The target is programmed cell death protein 5 from Eutheria, possibly a single domain of it.

Target sequence: MADEELEALRRQRLAELQAKHGDPGDAAQQEAKHREAEMRNSILAQVLDQSARARLSNLALVKPEKTKAVENYLIQMARYGQLSEKVSEQGLIEILKKVSQQTEKTTTVKFNRRKVMDSDEDDDY

Starting minibinder sequence: SWEEERRRREIRRTIMDAMLKYNIIVQKIAEKSGKEELILEAERIVYNFMKEVQKNPDMSVEEIKRLHEKSAEELEEILRKAQ

Predicted complex (target, then binder):
Amino acid sequence: MADEELEALRRQRLAELQAKHGDPGDAAQQEAKHREAEMRNSILAQVLDQSARARLSNLALVKPEKTKAVENYLIQMARYGQLSEKVSEQGLIEILKKVSQQTEKTTTVKFNRRKVMDSDEDDDY
Amino acid sequence: SWEEERRRREIRRTIMDAMLKYNIIVQKIAEKSGKEELILEAERIVYNFMKEVQKNPDMSVEEIKRLHEKSAEELEEILRKAQ
């Protein structure tokens, strides 16, 4: 069973949640937030080429939520061994285009029950 | 053989697209709710999707898409609970 992988994910996740949703504002919470950020940056440096990493870092300044989703995706794919080579800047651009498309499609419009009534106008999913 | 490479590439793309969507949804759940249980439930769904794909390397693109749609529906339901 892969319980150790899931447990490691839970541990890392707890640190992230405490950094985001914790309210103490003390040194322990700030260290957990900093350590999590360092670990994420280390993994991202391994899976992104230099140009892609720079582009993603710049995007984080403007669209932090979109960037976070892409970073989590890349980290997960790396952990599951699904990235055989570094992601190029062009590869990242393609991922970002898909994120924009899927973000618009996270509404309820895709369900078949909804499409029966009014499916042919604004449903570009 | 080039047909097999094309099929493997399509399978990989399908998995990558699914995982990208899941991480977007999990991110939304985490932003809407700080409840560890909802986030862990969502992460287990993503984990189970990937483990099923890895356990069954002979899955067709259509089978992966069906598994993906099931996983996506479960995640969207958790997102609704988080709101």

All structures and outcomes described here are model predictions, and none comes from an experiment.

Trial 1 makes G34T and E43D in the starting binder, and the variant comes out about level in the prediction. Loop position 34 has no lasting contact with the target as either glycine or threonine. In the binder's second helix, the shorter D43 keeps the salt bridge that E43 makes with target R13 but no longer rests against target L9. Retaining the charge may be enough here. The starting design remains the parent.

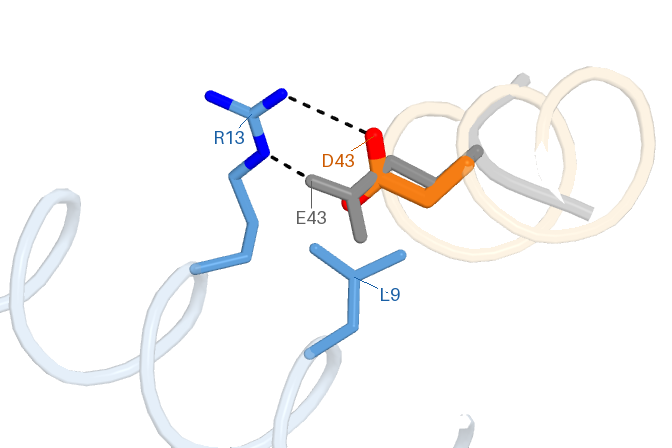
E43D beside target L9 and R13, with the old side chain in gray, the new one in orange and the target's residues in blue. Here and below, any dashes link polar atoms that lie close in one sampled model; only those that persist from model to model count as bonds in the text.

Trial 2 combines L20F, L40A and M50S, giving a poorer predicted binder. In the binder's first helix, L20 lies against target Y73, I95, K98 and V99; the larger F20 gives up I95 and reaches Q102. In the second helix, A40 only grazes target R10, which L40 leans on. S50 still meets target Y80 and Q82, now with hydrogen bonds to the Y80 backbone and to Q82. The binder shifts on the target, and its I24 loses target V99. The new polar bonds apparently do not repay the disturbed packing, although no one substitution can be blamed. The parent is unchanged.

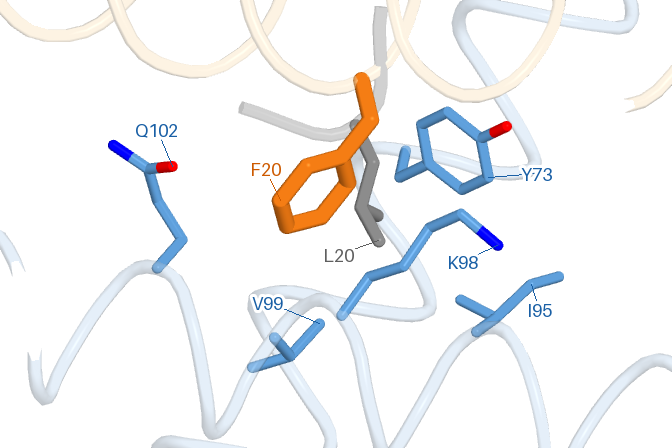
L20F with target Y73, I95, K98, V99 and Q102.

Trial 3 tests M50F alone. It falls far behind the parent in the prediction and is dropped. Binder M50 fits against target Y80 and Q82, whereas the variant cannot be placed on the target reliably, leaving no new contacts to read. Both side chains are hydrophobic, so shape is the likely difference: methionine can bend to follow a surface that a rigid ring may not fit.

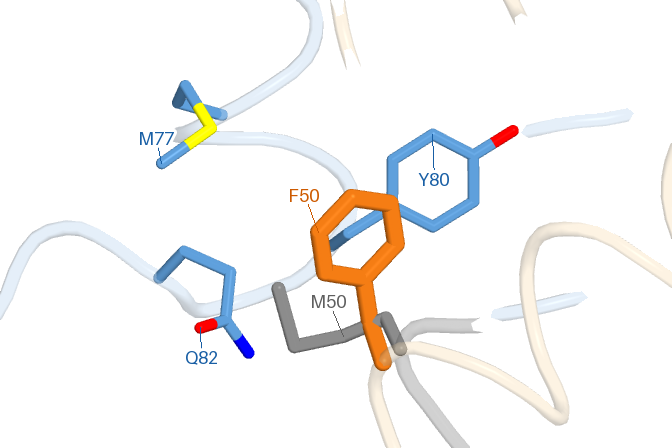
M50F with target M77, Y80 and Q82.

Trial 4 pairs I24H with R44D, and the result is a much poorer predicted binder. I24, in the binder's first helix, sits against target V99 and Q102, while R44, in the second, only brushes target L6. The variant's position on the target is uncertain. A polar ring may be ill suited to the nonpolar surface of V99, but the charge reversal at position 44 could also contribute. Neither substitution is kept.

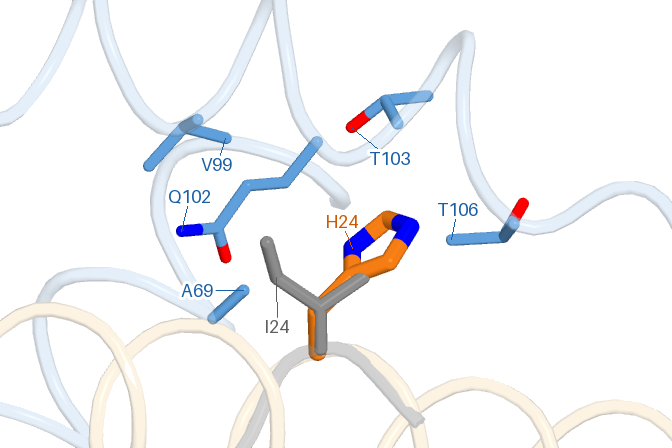
I24H, overlaid on the parent's pose, with target A69, V99, Q102, T103 and T106.

Trial 5 introduces L20M and E31V, which together come out behind in the prediction. Binder M20 keeps target Y73, K98 and V99 but loses I95, and the binding pose moves. V31 removes the close approach of like charges between binder E31 and target E65, but also the packing between them, and makes no stable contact of its own. Any electrostatic relief seems to be outweighed by a looser fit at one or both positions. The parent stays.

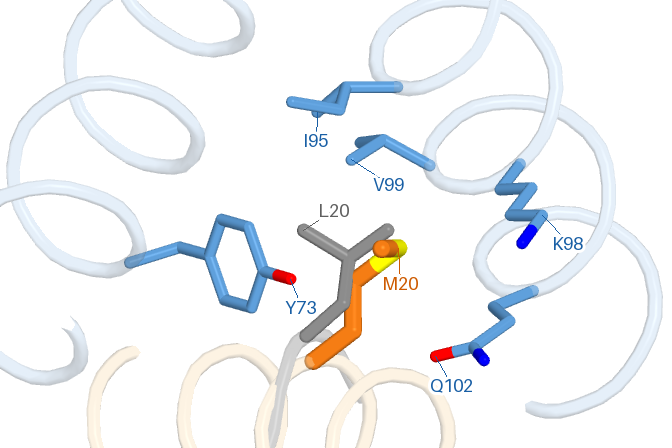
L20M with target Y73, I95, K98, V99 and Q102.

Trial 6 makes R12K and N23Q in the binder's first helix and yields a better predicted binder. R12 has no persistent target contact, and K12 lightly touches target Q82 and S84. Q23, one methylene longer than asparagine, keeps target N72 and Y73 and extends to Q76. A turn further along, binder Q27 gains hydrogen bonds to the backbone of target E65 and A69, while binder E31 stops resting on E65. The longer amide may seat this stretch better, though its effect is not separated from that of K12. This variant becomes the parent.

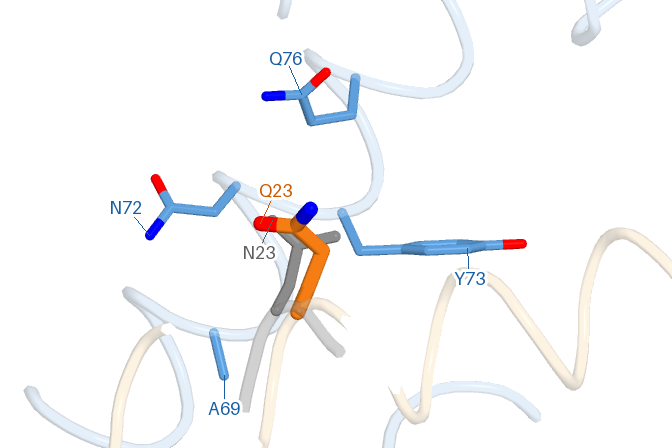
N23Q with target A69, N72, Y73 and Q76.

Trial 7 applies M16W and Q54Y. The prediction puts the variant far behind, and it is discarded. In the parent, binder M16 lies against target M77, and Q54, in the second helix, hydrogen-bonds to the backbone of target Y80. No dependable arrangement emerges for the variant. Tryptophan may be too bulky beside M77, or tyrosine may be unable to reproduce the amide's bond.

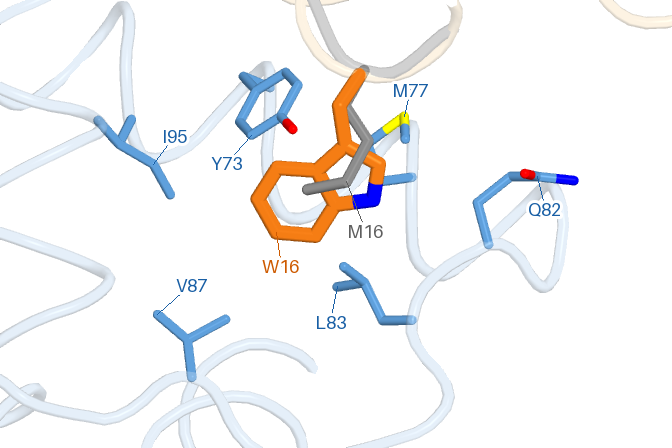
M16W, overlaid on the parent's pose, with target Y73, M77, Q82, L83, V87 and I95.

Trial 8 brings together K21M, Q23I and I24N, producing a far poorer predicted binder. These first-helix residues cover much of the parent's interface: K21 meets target Q102, Q23 meets N72, Y73 and Q76, and I24 meets V99, Q102 and T103. The variant has no well-defined binding mode. It places a branched hydrocarbon beside target amides and an amide beside target V99, and either mismatch could matter. The parent is retained.

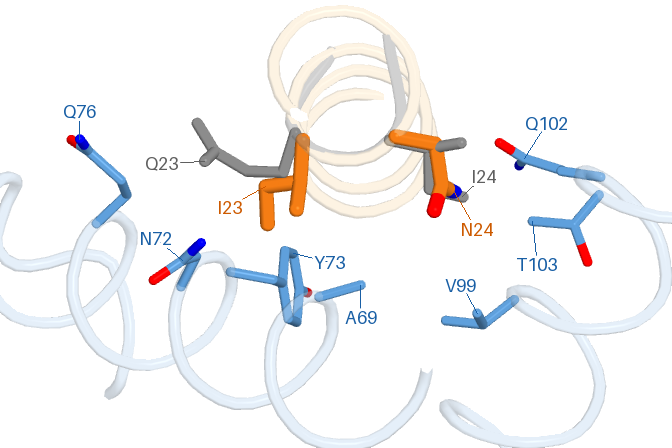
Q23I and I24N, overlaid on the parent's pose, with target A69, N72, Y73, Q76, V99, Q102 and T103.

Trial 9 substitutes Q27E and M50K, and the pair comes out far behind in the prediction. Binder Q27 rests on target A69 and hydrogen-bonds to the backbone there and at E65, while binder M50 lies against target Y80 and Q82. The variant's placement is unresolved. Glutamate lacks the amide hydrogens that can bond to backbone carbonyls and would bring negative charge near target E65, and lysine puts a charge where methionine supplies nonpolar packing. Both are plausible costs, and neither substitution is carried forward.

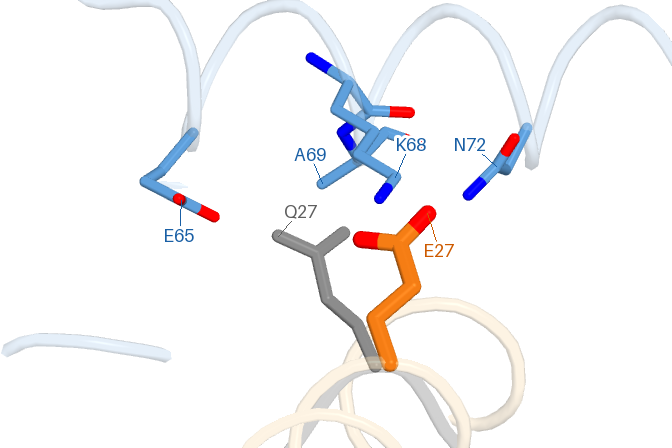
Q27E, overlaid on the parent's pose, with target E65, K68, A69 and N72.

Trial 10 tests I15Y with M19V in the binder's first helix. This is a much poorer predicted binder, so the parent stands. I15 is marginal, just reaching target Q82, but M19 spans target Y73, M77 and Y80. The model does not settle on a complex for the variant. Valine is probably too short to bridge that aromatic and sulfur-containing patch, although crowding by Y15 cannot be excluded.

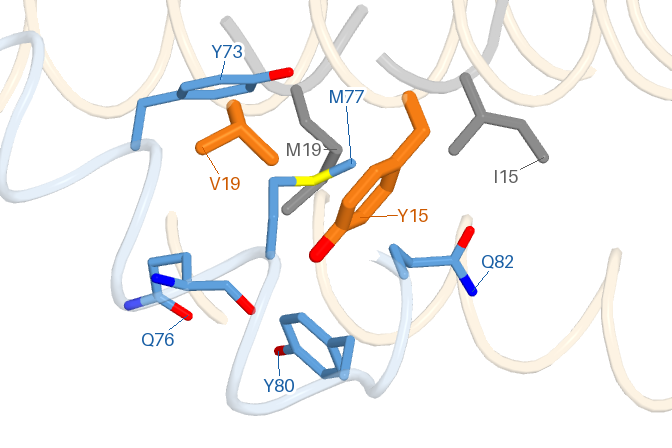
M19V and I15Y, overlaid on the parent's pose, with target Y73, Q76, M77, Y80 and Q82.

Trial 11 combines D17K, L20F and Q23N, leaving the variant far behind in the prediction, and it is set aside. In the parent, binder D17 forms a salt bridge with target K98, L20 contacts Y73, K98 and V99, and Q23 contacts N72, Y73 and Q76. F20 has already appeared in a variant with an interpretable pose, and N23 in the starting design, whereas this variant has no such pose. Suspicion therefore falls on K17, which would turn attraction to target K98 into repulsion, though the combination may be responsible.

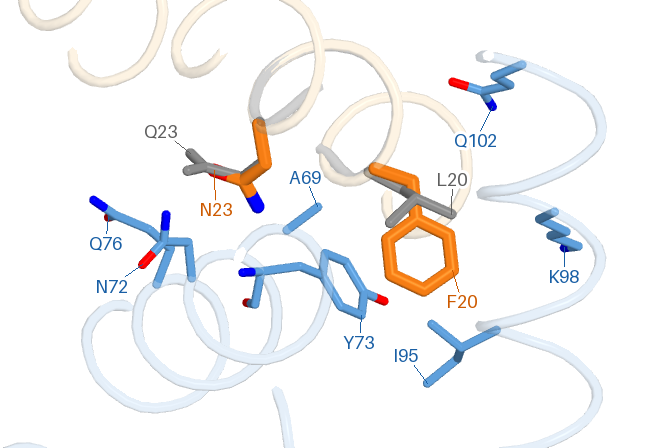
L20F and Q23N, overlaid on the parent's pose, with target A69, N72, Y73, Q76, I95, K98 and Q102.

Trial 12 makes K28L alone and comes out ahead in the prediction. K28, late in the binder's first helix, hydrogen-bonds to target T106 in the starting design but has no stable partner in the current parent. L28 settles against target T106 and T107, probably because their methyl groups suit a compact nonpolar side chain better than a mobile, charged one. Elsewhere, binder I39 and L40 pick up target R13 and R10, respectively, and binder M19 loses target Y73. The variant is the new parent.

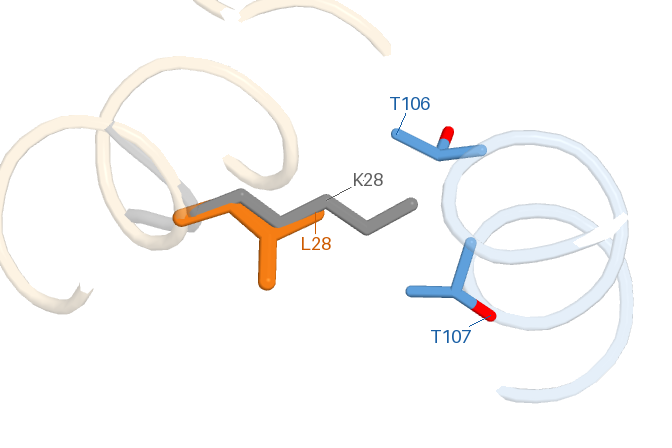
K28L with target T106 and T107, the old binder being overlaid on the new pose.

Trial 13 introduces L20V, Q23Y and M50V, and a far poorer predicted binder results. In the parent, binder L20 contacts target Y73, K98 and V99, Q23 contacts N72 and Y73, and M50 contacts Y80 and Q82. The variant cannot be docked with any certainty. The valines shorten side chains that carry the packing and are less favorable in helices, while tyrosine adds bulk beside target Y73. Their separate effects are unknown, and the parent is kept.

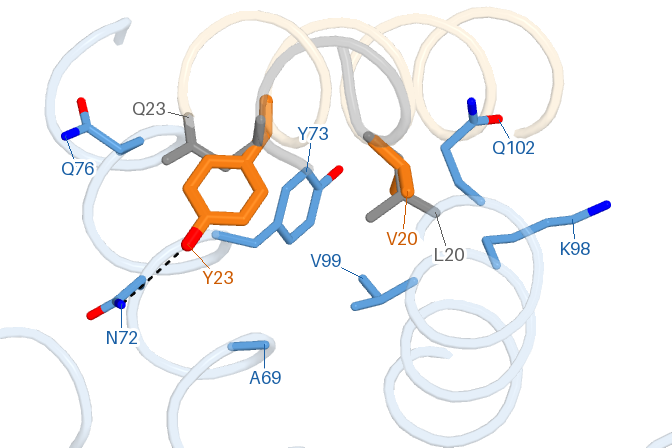
Q23Y and L20V with target A69, N72, Y73, Q76, K98, V99 and Q102.

Trial 14 tests I24Q alone, which lands far behind in the prediction and is not adopted. Binder Q24 hydrogen-bonds to target Q102 but abandons the packing that I24 makes with V99 and Q102. Other contacts rearrange: binder M16 moves from target M77 to Y73, binder K21 loses Q102, and binder Q27 loses A69. This single substitution suggests that a hydrogen bond cannot replace nonpolar contact with target V99, consistent with the histidine and asparagine variants of trials 4 and 8.

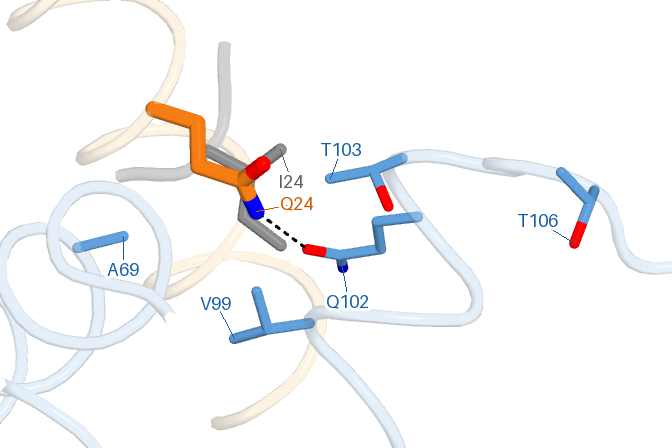
I24Q with target A69, V99, Q102, T103 and T106.

Trial 15 combines I24V, Y47D and K51N to give a better predicted binder. V24 stays nonpolar and branched, keeping target V99 and Q102 and also touching T103. In the binder's second helix, Y47 lies against target Y80, whereas D47 hydrogen-bonds to Y80 and forms a salt bridge with target R79. N51 grazes Y80, where K51 has no regular partner. Binder M19 trades target Y80 for Y73, binder Q54 packs against Y80, and binder I39 and L40 release target R13 and R10. The new charge pair is an attractive explanation, but no variant isolates it. All three substitutions pass into the parent.

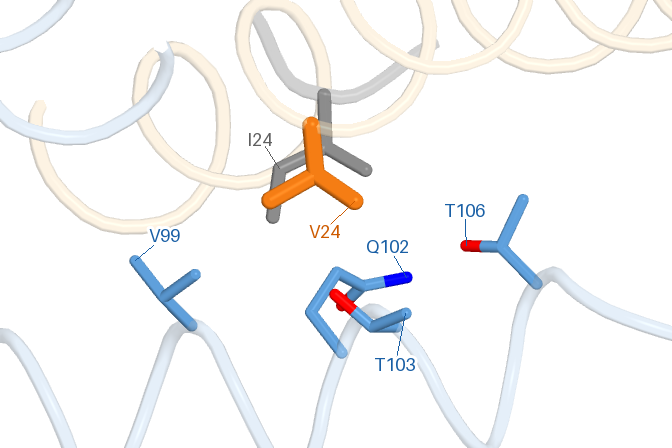
I24V with target V99, Q102, T103 and T106.

Trial 16 makes E10L and K21Q in the binder's first helix, with essentially no change in the prediction. E10 has no consistent target contact, and L10 only skims target D124 and Y125. Binder Q21 lies against target Q102 just as K21 does, suggesting that this contact does not need a positive charge. The parent is unchanged.

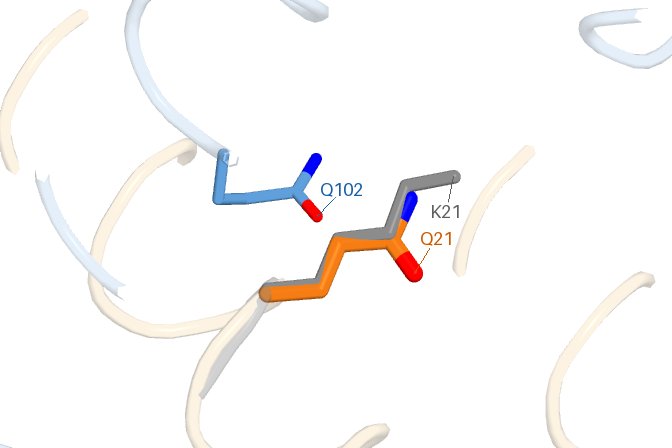
K21Q with target Q102, the old binder being overlaid on the new pose.

The best design overall is that of trial 15, which carries R12K, N23Q, I24V, K28L, Y47D and K51N. It is a far better predicted binder than the starting design, and its interface is modelled with confidence.

Final sequence: SWEEERRRREIKRTIMDAMLKYQVIVQLIAEKSGKEELILEAERIVDNFMNEVQKNPDMSVEEIKRLHEKSAEELEEILRKAQ

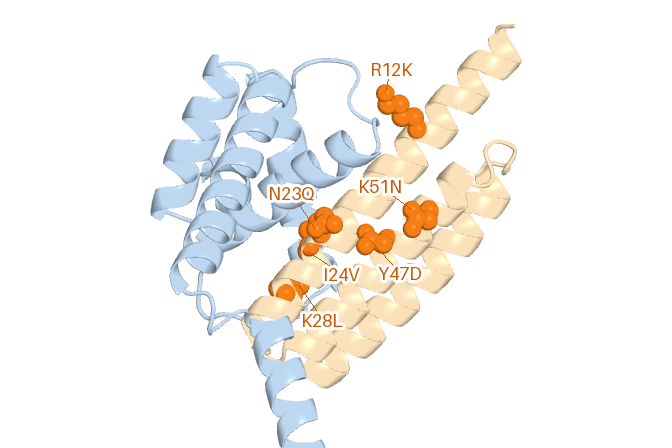
The whole final complex, with the target in pale blue, the binder in pale orange and side chains that differ from the start as orange spheres.

The predictions favor a nonpolar stripe along the binder's first helix: methionines at 16 and 19 against target M77 and Y73, leucine at 20 against Y73, K98 and V99, valine or isoleucine at 24 against V99, and leucine at 28 against T106 and T107. Beside it, the best design has D17 paired with target K98, Q23 against target N72 and Y73, and Q27 against target K68 and A69. On the second helix, the predictions favor a flexible methionine at 50 against target Y80 and Q82, accompanied by D47 for target R79 and Y80, and Q54 for the Y80 backbone. Binder positions 10, 21, 34 and 43 appear tolerant of the substitutions tried.

The clearest things to avoid, each shown by a single substitution, are a polar side chain such as glutamine at binder position 24 and a rigid ring such as phenylalanine at 50. With less certainty, because the substitutions come in groups, the predictions also disfavor bulky aromatics at 16, 20, 23 and 54, shortened side chains at 19, 20 and 50, positive charge at 17 or 50, and negative charge at 27.